# Shaping a minibinder against RNA polymerase subunit sigma-24

A phenylalanine marks the binding site on the target, RNA polymerase subunit sigma-24 from Actinomycetes. It sits on a helix beside a tryptophan, with charged residues around the edges of the site.

Target sequence: MGSGIEHEERFRRIYAANFEPLLAYAMRRVEQPEDAADVVADTFLVAWRRSRDLPPEAEVRLWLYGVARRVLANHHRAGARRDRLGDRLRQRIRFAVAVDPGSQVPERLTVQAALARLGKLDREVLMLTFWEGLEPREAAAVLRVSPAVVRSRLSRARARFRDLVGDDLGPPGHVLDVMPAGTWEEGR

The binder has 66 residues in three helices, and starts as: SRKRRRLLRLAREEFRPNAERFIESGEATEAQRERYRAYIEELDRGMRILQRTGDREPLIDALARI

Here is the predicted structure of the unmutated complex.
Amino acid sequence: MGSGIEHEERFRRIYAANFEPLLAYAMRRVEQPEDAADVVADTFLVAWRRSRDLPPEAEVRLWLYGVARRVLANHHRAGARRDRLGDRLRQRIRFAVAVDPGSQVPERLTVQAALARLGKLDREVLMLTFWEGLEPREAAAVLRVSPAVVRSRLSRARARFRDLVGDDLGPPGHVLDVMPAGTWEEGR
Amino acid sequence: SRKRRRLLRLAREEFRPNAERFIESGEATEAQRERYRAYIEELDRGMRILQRTGDREPLIDALARI
């Protein structure tokens, strides 16, 4: 009975329990589904390489979000670390995402446009607490800030988000009410 | 109007389903479920008011309580 078998079985449980939450996390933070697949694959590759040093199971999901956040930050850097396990996992996840496309892309762009107008930390605090459902202390652990910072940022981000959602981002005036549907640019 | 349709779609297709998925997950505590249920009630109320009267403010306020 080798410890390698127990580590492999533990990793499989962690993968199964956290794949969907982690994919949803990545999908909300990238423009292309294949980029989300890559983030998820790279995150689990880190977890596999550290399978002997993983945190307790109650903390693993928060740790995985922290890893994914770092992977996202390095996304454009294209750190050329490629191996066959990573390539196969990326391919598998990309295929799974392509087979079930389901969602309506235009509405996601509208939410992302409003969120993009927030500062990065404010946006992350909103996303982690509402879409990932994290309590302030949990979001603080992912972001490596204090819970007080998260609570303060959350309050401010909500007020700003209300203004952005309520404001159609157009110039004031009734002229737009008679024009055809479509995008228009602010005159600033 | 386009603004009314956009707000209704945002609430129905993005914010409400996300709250529902979280409530149904095995990860939520009962306190968290209660908060998300209250959020859904405020969204539904805001949508009803918007559809009946055209008043967008209750729905905007509800959306901002994320």

Every structure and binding change here comes from computation, with nothing measured in the lab. Each design mutates the parent sequence, meaning the best binder so far, and is compared with it.

## The aromatic patch and helix 3

Problem: Binder Arg56 and Leu63, on helix 3, graze the target, the first at Gly166 and the second at Phe161 and Val165. Does R56V/L63I improve binding?

Solution: No, predicted binding is worse, and no reliable pose emerges. Valine may weaken the helix, but this design cannot separate the two mutations.

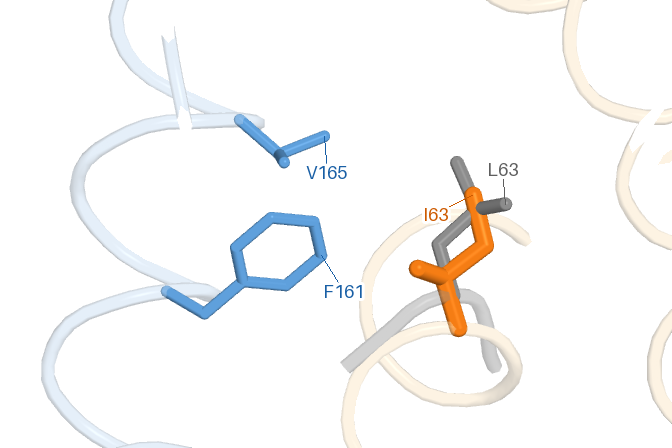
L63I overlaid on the parent pose near target Phe161 and Val165, with the old side chain gray, the new one orange and target residues blue. The close-ups each come from a single predicted structure, whose polar contacts are dashed; the text counts only contacts that most of the models share.

Problem: Binder Asn18, on helix 1, rests against target Phe130 and Trp131 and hydrogen-bonds to the Phe130 backbone. If only improvements are worth keeping, does N18Q qualify?

Solution: It doesn't; modelled binding goes down and the pose is uncertain. Glutamine's extra carbon probably pushes the amide past its backbone partner.

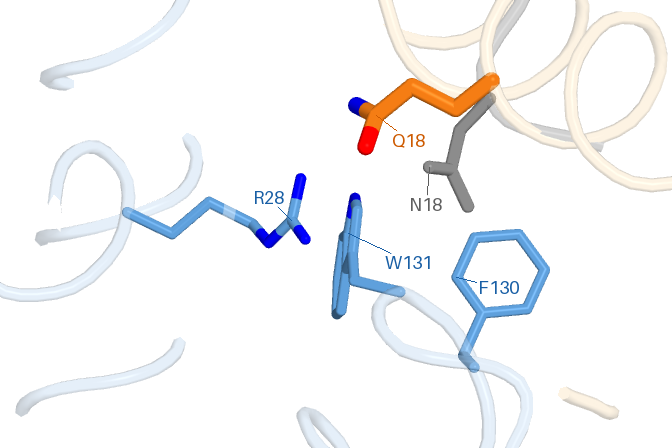
N18Q overlaid on the parent pose near target Phe130 and Trp131.

Problem: The binder's terminal Ile66 nestles among target Leu126, Phe130, Trp131 and Phe161, and its backbone hydrogen-bonds to target Arg158. Does I66R damage binding?

Solution: It does; predicted binding suffers, with no dependable placement. This hydrophobic pocket is likely a poor home for a charge.

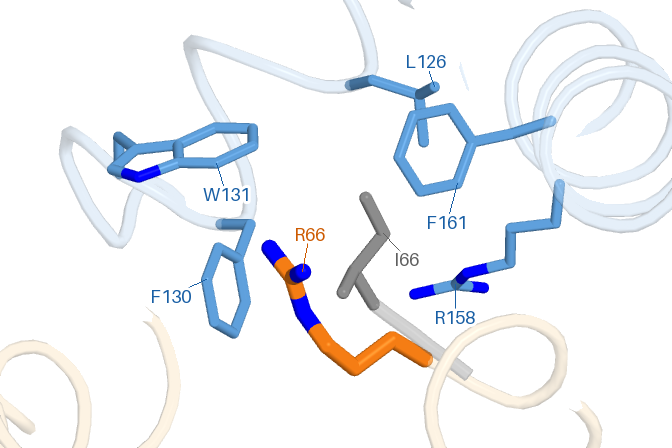
I66R overlaid on the parent pose among target Leu126, Phe130, Trp131 and Phe161.

Problem: Binder Arg56 only brushes target Gly166. Does R56T alone help or hurt?

Solution: It hurts in the prediction, leaving the pose unresolved. So faint a contact explains little. Threonine, like valine, branches near the backbone and may suit helix 3 less well than arginine.

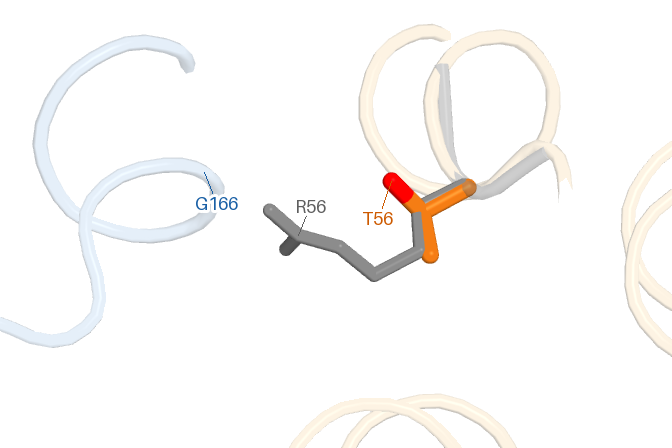
R56T overlaid on the parent pose near target Gly166.

## The polar rim

Problem: Binder Gln32, on helix 2, hydrogen-bonds to target Glu135 and the backbone of target Gly133. Does Q32L strengthen binding?

Solution: No, it is predicted to bind worse, without a clear pose. Leucine's side chain cannot hydrogen-bond, and this acidic edge probably prefers a polar neighbor.

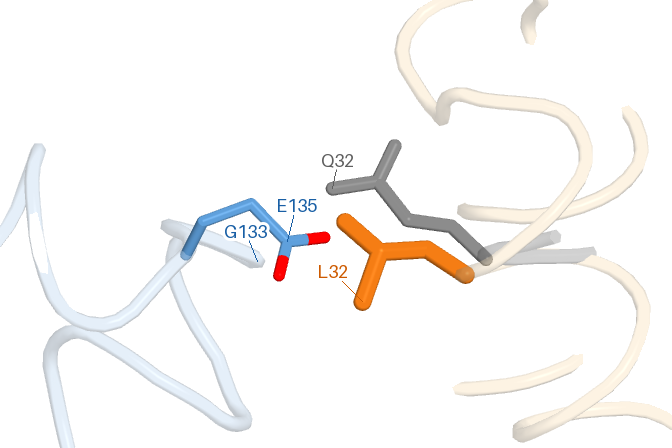
Q32L overlaid on the parent pose near target Gly133 and Glu135.

Problem: Glu27, in a binder loop, lies against target Arg61 and forms a salt bridge with it. Does E27I qualify as an improvement?

Solution: It doesn't; computed binding falls and the placement is unreliable. A hydrophobic side chain is probably a poor partner for the arginine's charge.

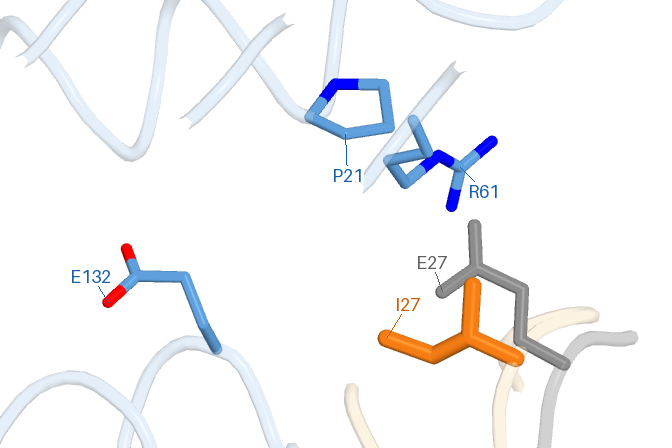
E27I overlaid on the parent pose near target Pro21, Arg61 and Glu132.

Problem: Binder Arg2, at the start of helix 1, has no lasting contact with the target. Does R2F harm binding?

Solution: It doesn't; predicted binding holds about steady, and the parent sequence stays. The new ring meets target Gly170, while binder Glu27 loses its packing against target Arg61. These changes may cancel, or both may matter little.

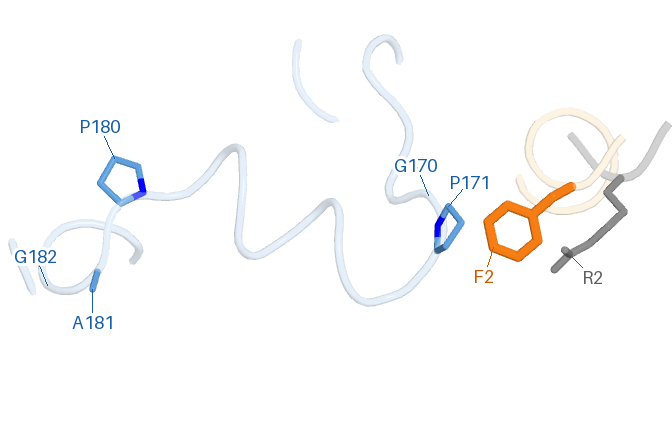
R2F near target Gly170 and Pro171.

Problem: Binder Glu14, on helix 1, leans on target Val111, while binder Gln32 hydrogen-bonds to target Gly133 and Glu135. Does E14S/Q32M help or hurt?

Solution: It hurts modelled binding, and no trustworthy pose results. Serine may be too short and methionine too nonpolar, though either mutation could be responsible.

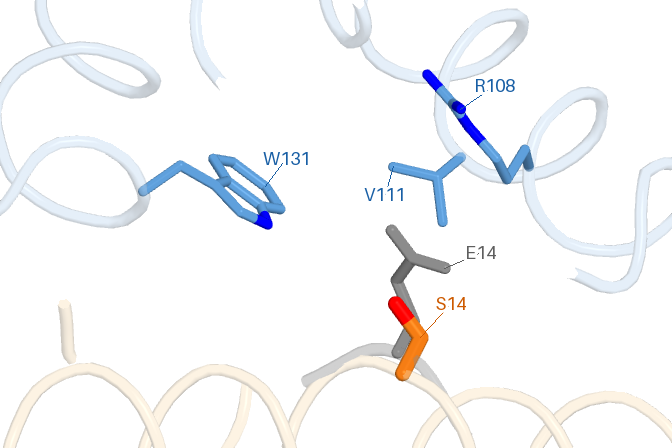
E14S overlaid on the parent pose near target Arg108, Val111 and Trp131.

Problem: Binder Glu13, on helix 1, sits close to target Glu107, which is also negative. Does E13G make the binder bind better?

Solution: Yes, predicted binding goes up, and E13G enters the parent sequence. Glycine just skims target Glu107. Binder Arg6 gains a hydrogen bond to the target's Val165 backbone, while binder Leu10 and Glu27 lose packing against target Val111 and Arg61, respectively. Relief of charge repulsion likely outweighs glycine's usual cost to a helix.

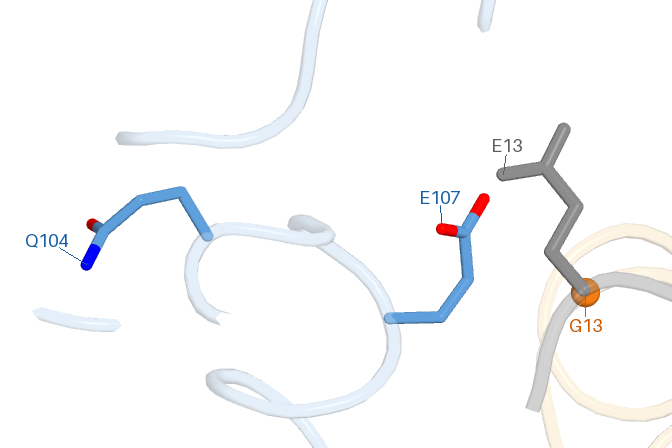
E13G near target Gln104 and Glu107.

Problem: Binder Glu14 now contacts target Val111 and Trp131, hydrogen-bonding to the latter. Binder Glu57, on helix 3, forms a salt bridge with target Arg162. Does E14N/E57R earn a place?

Solution: It doesn't; computed binding drops sharply, with no settled pose. Arg57 plausibly repels the target's arginine, and the shorter Asn14 may miss the tryptophan, but neither effect is isolated.

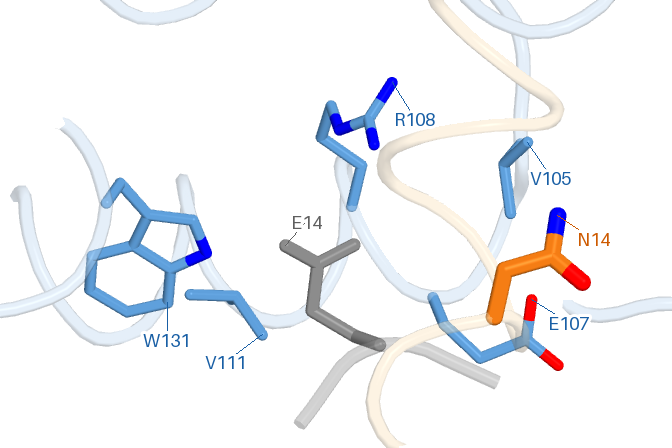
E14N overlaid on the parent pose near target Arg108, Val111 and Trp131.

## Target Phe130 and its surroundings

Problem: Binder Tyr36, on helix 2, presses against target Phe130 and hydrogen-bonds to its backbone. Binder Ile60, on helix 3, rests on target Arg162 and Gly166. Does Y36F/I60M damage binding?

Solution: It does; predicted binding suffers badly, and the binder cannot be placed reliably. Losing the tyrosine's hydrogen-bonding hydroxyl is a plausible cause, though methionine may also fit poorly.

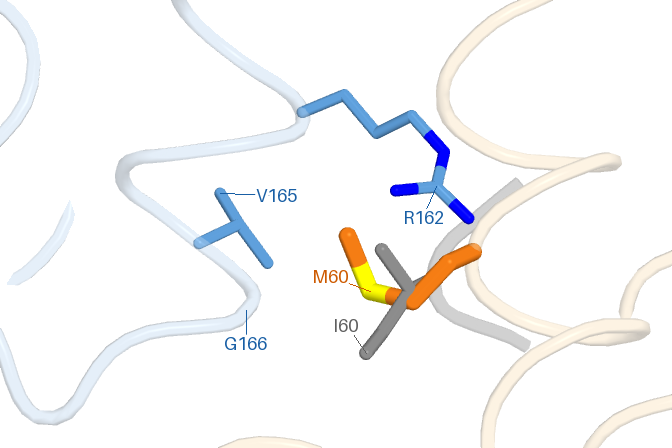
I60M overlaid on the parent pose near target Arg162, Val165 and Gly166.

Problem: Binder Phe22, on helix 1, lies against target Trp131, Glu132 and Gly133. Does F22M help or hurt?

Solution: It helps predicted binding greatly, and F22M joins the parent sequence. Methionine lightly touches the target from Phe130 to Gly133. Binder Tyr36 gains a hydrogen bond to the target backbone at Thr129, while binder Arg56 loses one at Gly166. A flexible side chain may let its neighbors settle better than the rigid ring does.

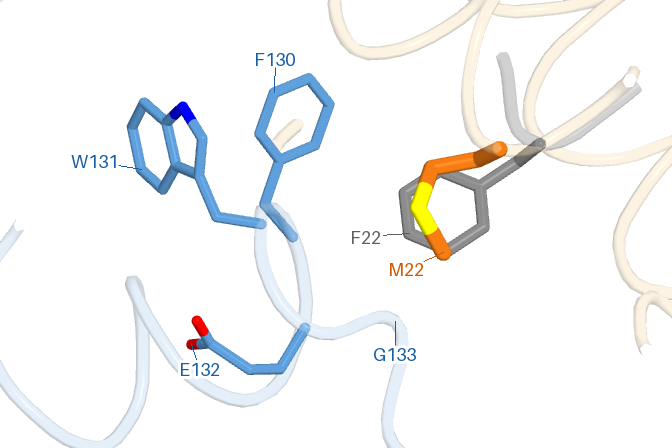
F22M beside target Phe130, Trp131, Glu132 and Gly133.

Problem: Binder Tyr39, on helix 2, sits against target Phe130. Does Y39Q improve binding?

Solution: No, modelled binding is far worse. Glutamine keeps no consistent target contact. Binder Arg35 also trades its hydrogen bond to target Thr129 for a salt bridge with target Glu135. The lost aromatic packing is the likeliest cause.

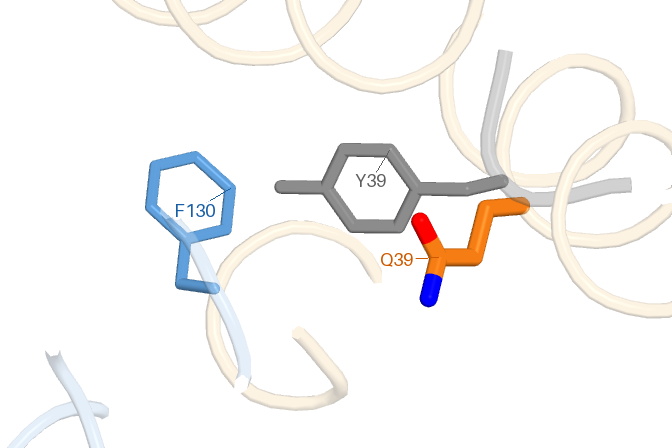
Y39Q beside target Phe130.

Problem: Binder Gln32 hydrogen-bonds to the target's Gly133 backbone, and binder Leu63 now rests on target Val165. Does Q32R/L63I qualify as a gain?

Solution: It qualifies; predicted binding rises, and both mutations pass into the parent sequence. Arg32 brushes target Glu132 and Gly133, and Ile63 keeps the packing against target Val165. Arginine may suit the acidic surroundings, but the contacts offer no clear explanation, and neither mutation can take sole credit.

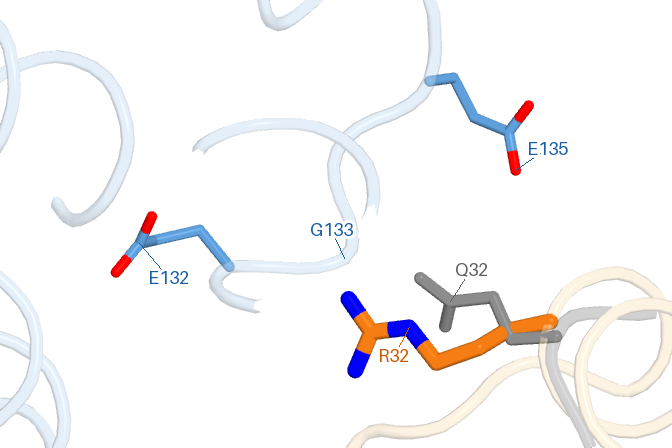
Q32R near target Glu132, Gly133 and Glu135.

## The binder's loop and helix 2

Problem: Binder Glu27 still forms its salt bridge with target Arg61. Does E27Q weaken binding?

Solution: It doesn't; computed binding is about level, and the parent sequence is unchanged. Glutamine grazes target Ala17, Asn18 and Arg61. Binder Arg9 gains packing against target Glu107, while binder Arg32 nears the like charge of target Arg61. Given the isoleucine result, polarity may matter more here than charge.

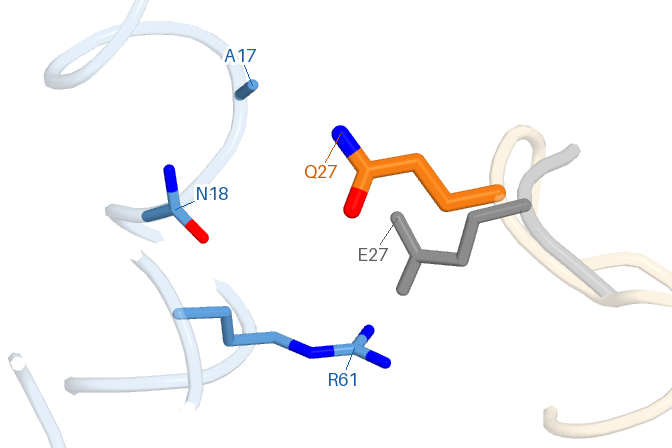
E27Q near target Ala17, Asn18 and Arg61.

Problem: Binder Tyr36 lies against target Phe130 and hydrogen-bonds to the target backbone at Thr129 and Phe130. Binder Arg56 skims target Gly166. Does Y36M/R56P help or hurt?

Solution: It hurts predicted binding, and the pose shifts. Met36 keeps the packing without the hydrogen bonds, and Pro56 has no stable contact. Helix 1 gains contacts, but binder Arg35 loses its bond to target Thr129. The missing hydroxyl, a helix disturbed by proline, or both could explain the decline.

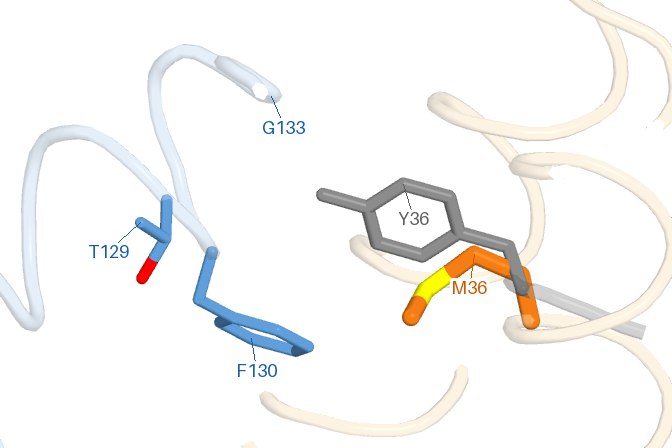
Y36M near target Thr129, Phe130 and Gly133.

Problem: Binder Arg35, on helix 2, hydrogen-bonds to the target's Thr129 backbone. Does R35Q make binding better?

Solution: No, predicted binding stays about the same, so the parent sequence stands. Glutamine makes no persistent contact, but binder Arg32 picks up a bond to the same backbone, which may compensate.

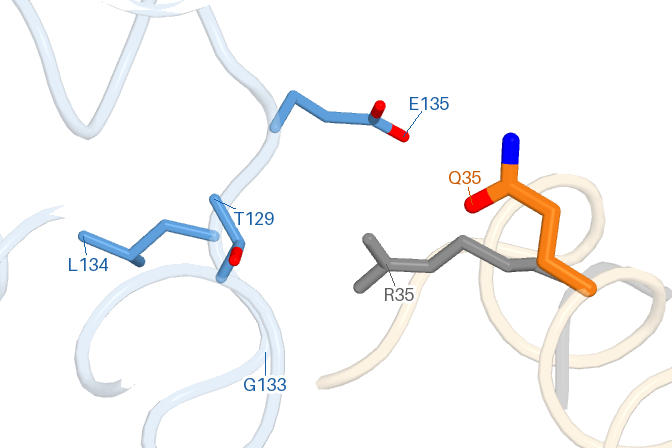
R35Q near target Thr129, Gly133, Leu134 and Glu135.

## The whole interface

The best design carries E13G/F22M/Q32R/L63I. It is predicted to bind far better than the start, with a confidently modelled interface.

Its sequence is: SRKRRRLLRLARGEFRPNAERMIESGEATEARRERYRAYIEELDRGMRILQRTGDREPLIDAIARI

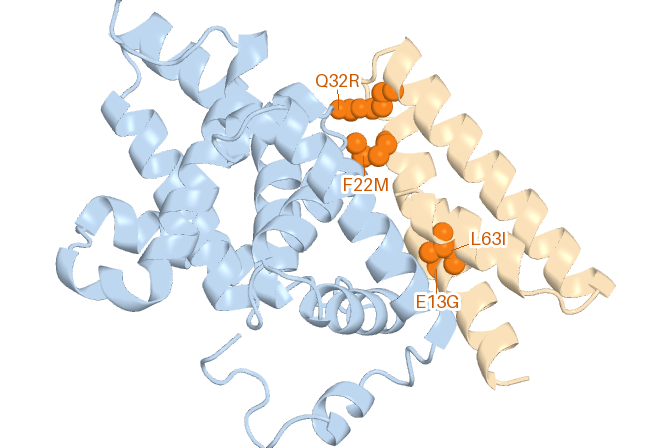
The final complex, with the target pale blue, the binder pale orange and the side chains that differ from the start as orange spheres.

The predictions favor a binder that surrounds target Phe130 and Trp131 with hydrophobic side chains, supplied here by Phe15, Tyr36, Tyr39 and Ile66. Single mutations support an aromatic ring at binder position 39, a nonpolar residue at 66 and the short amide of asparagine at 18. Binder Tyr36 also hydrogen-bonds to the target backbone, Glu14 reaches target Trp131, and Glu57 and Ile60 meet target Arg162. These look worth keeping, though they are tested only in paired mutations.

At the binder's edges, the predictions favor flexible methionine over phenylalanine at 22, glycine over an acid at 13, and polar side chains at 27 and 32, with Arg32 succeeding alongside Ile63. Positions 2 and 35 tolerate the changes tried. The predictions argue against a negative charge at 13 facing target Glu107, a charge in the hydrophobic pocket, greasy replacements at 27 or 32, and poor helix formers at 56.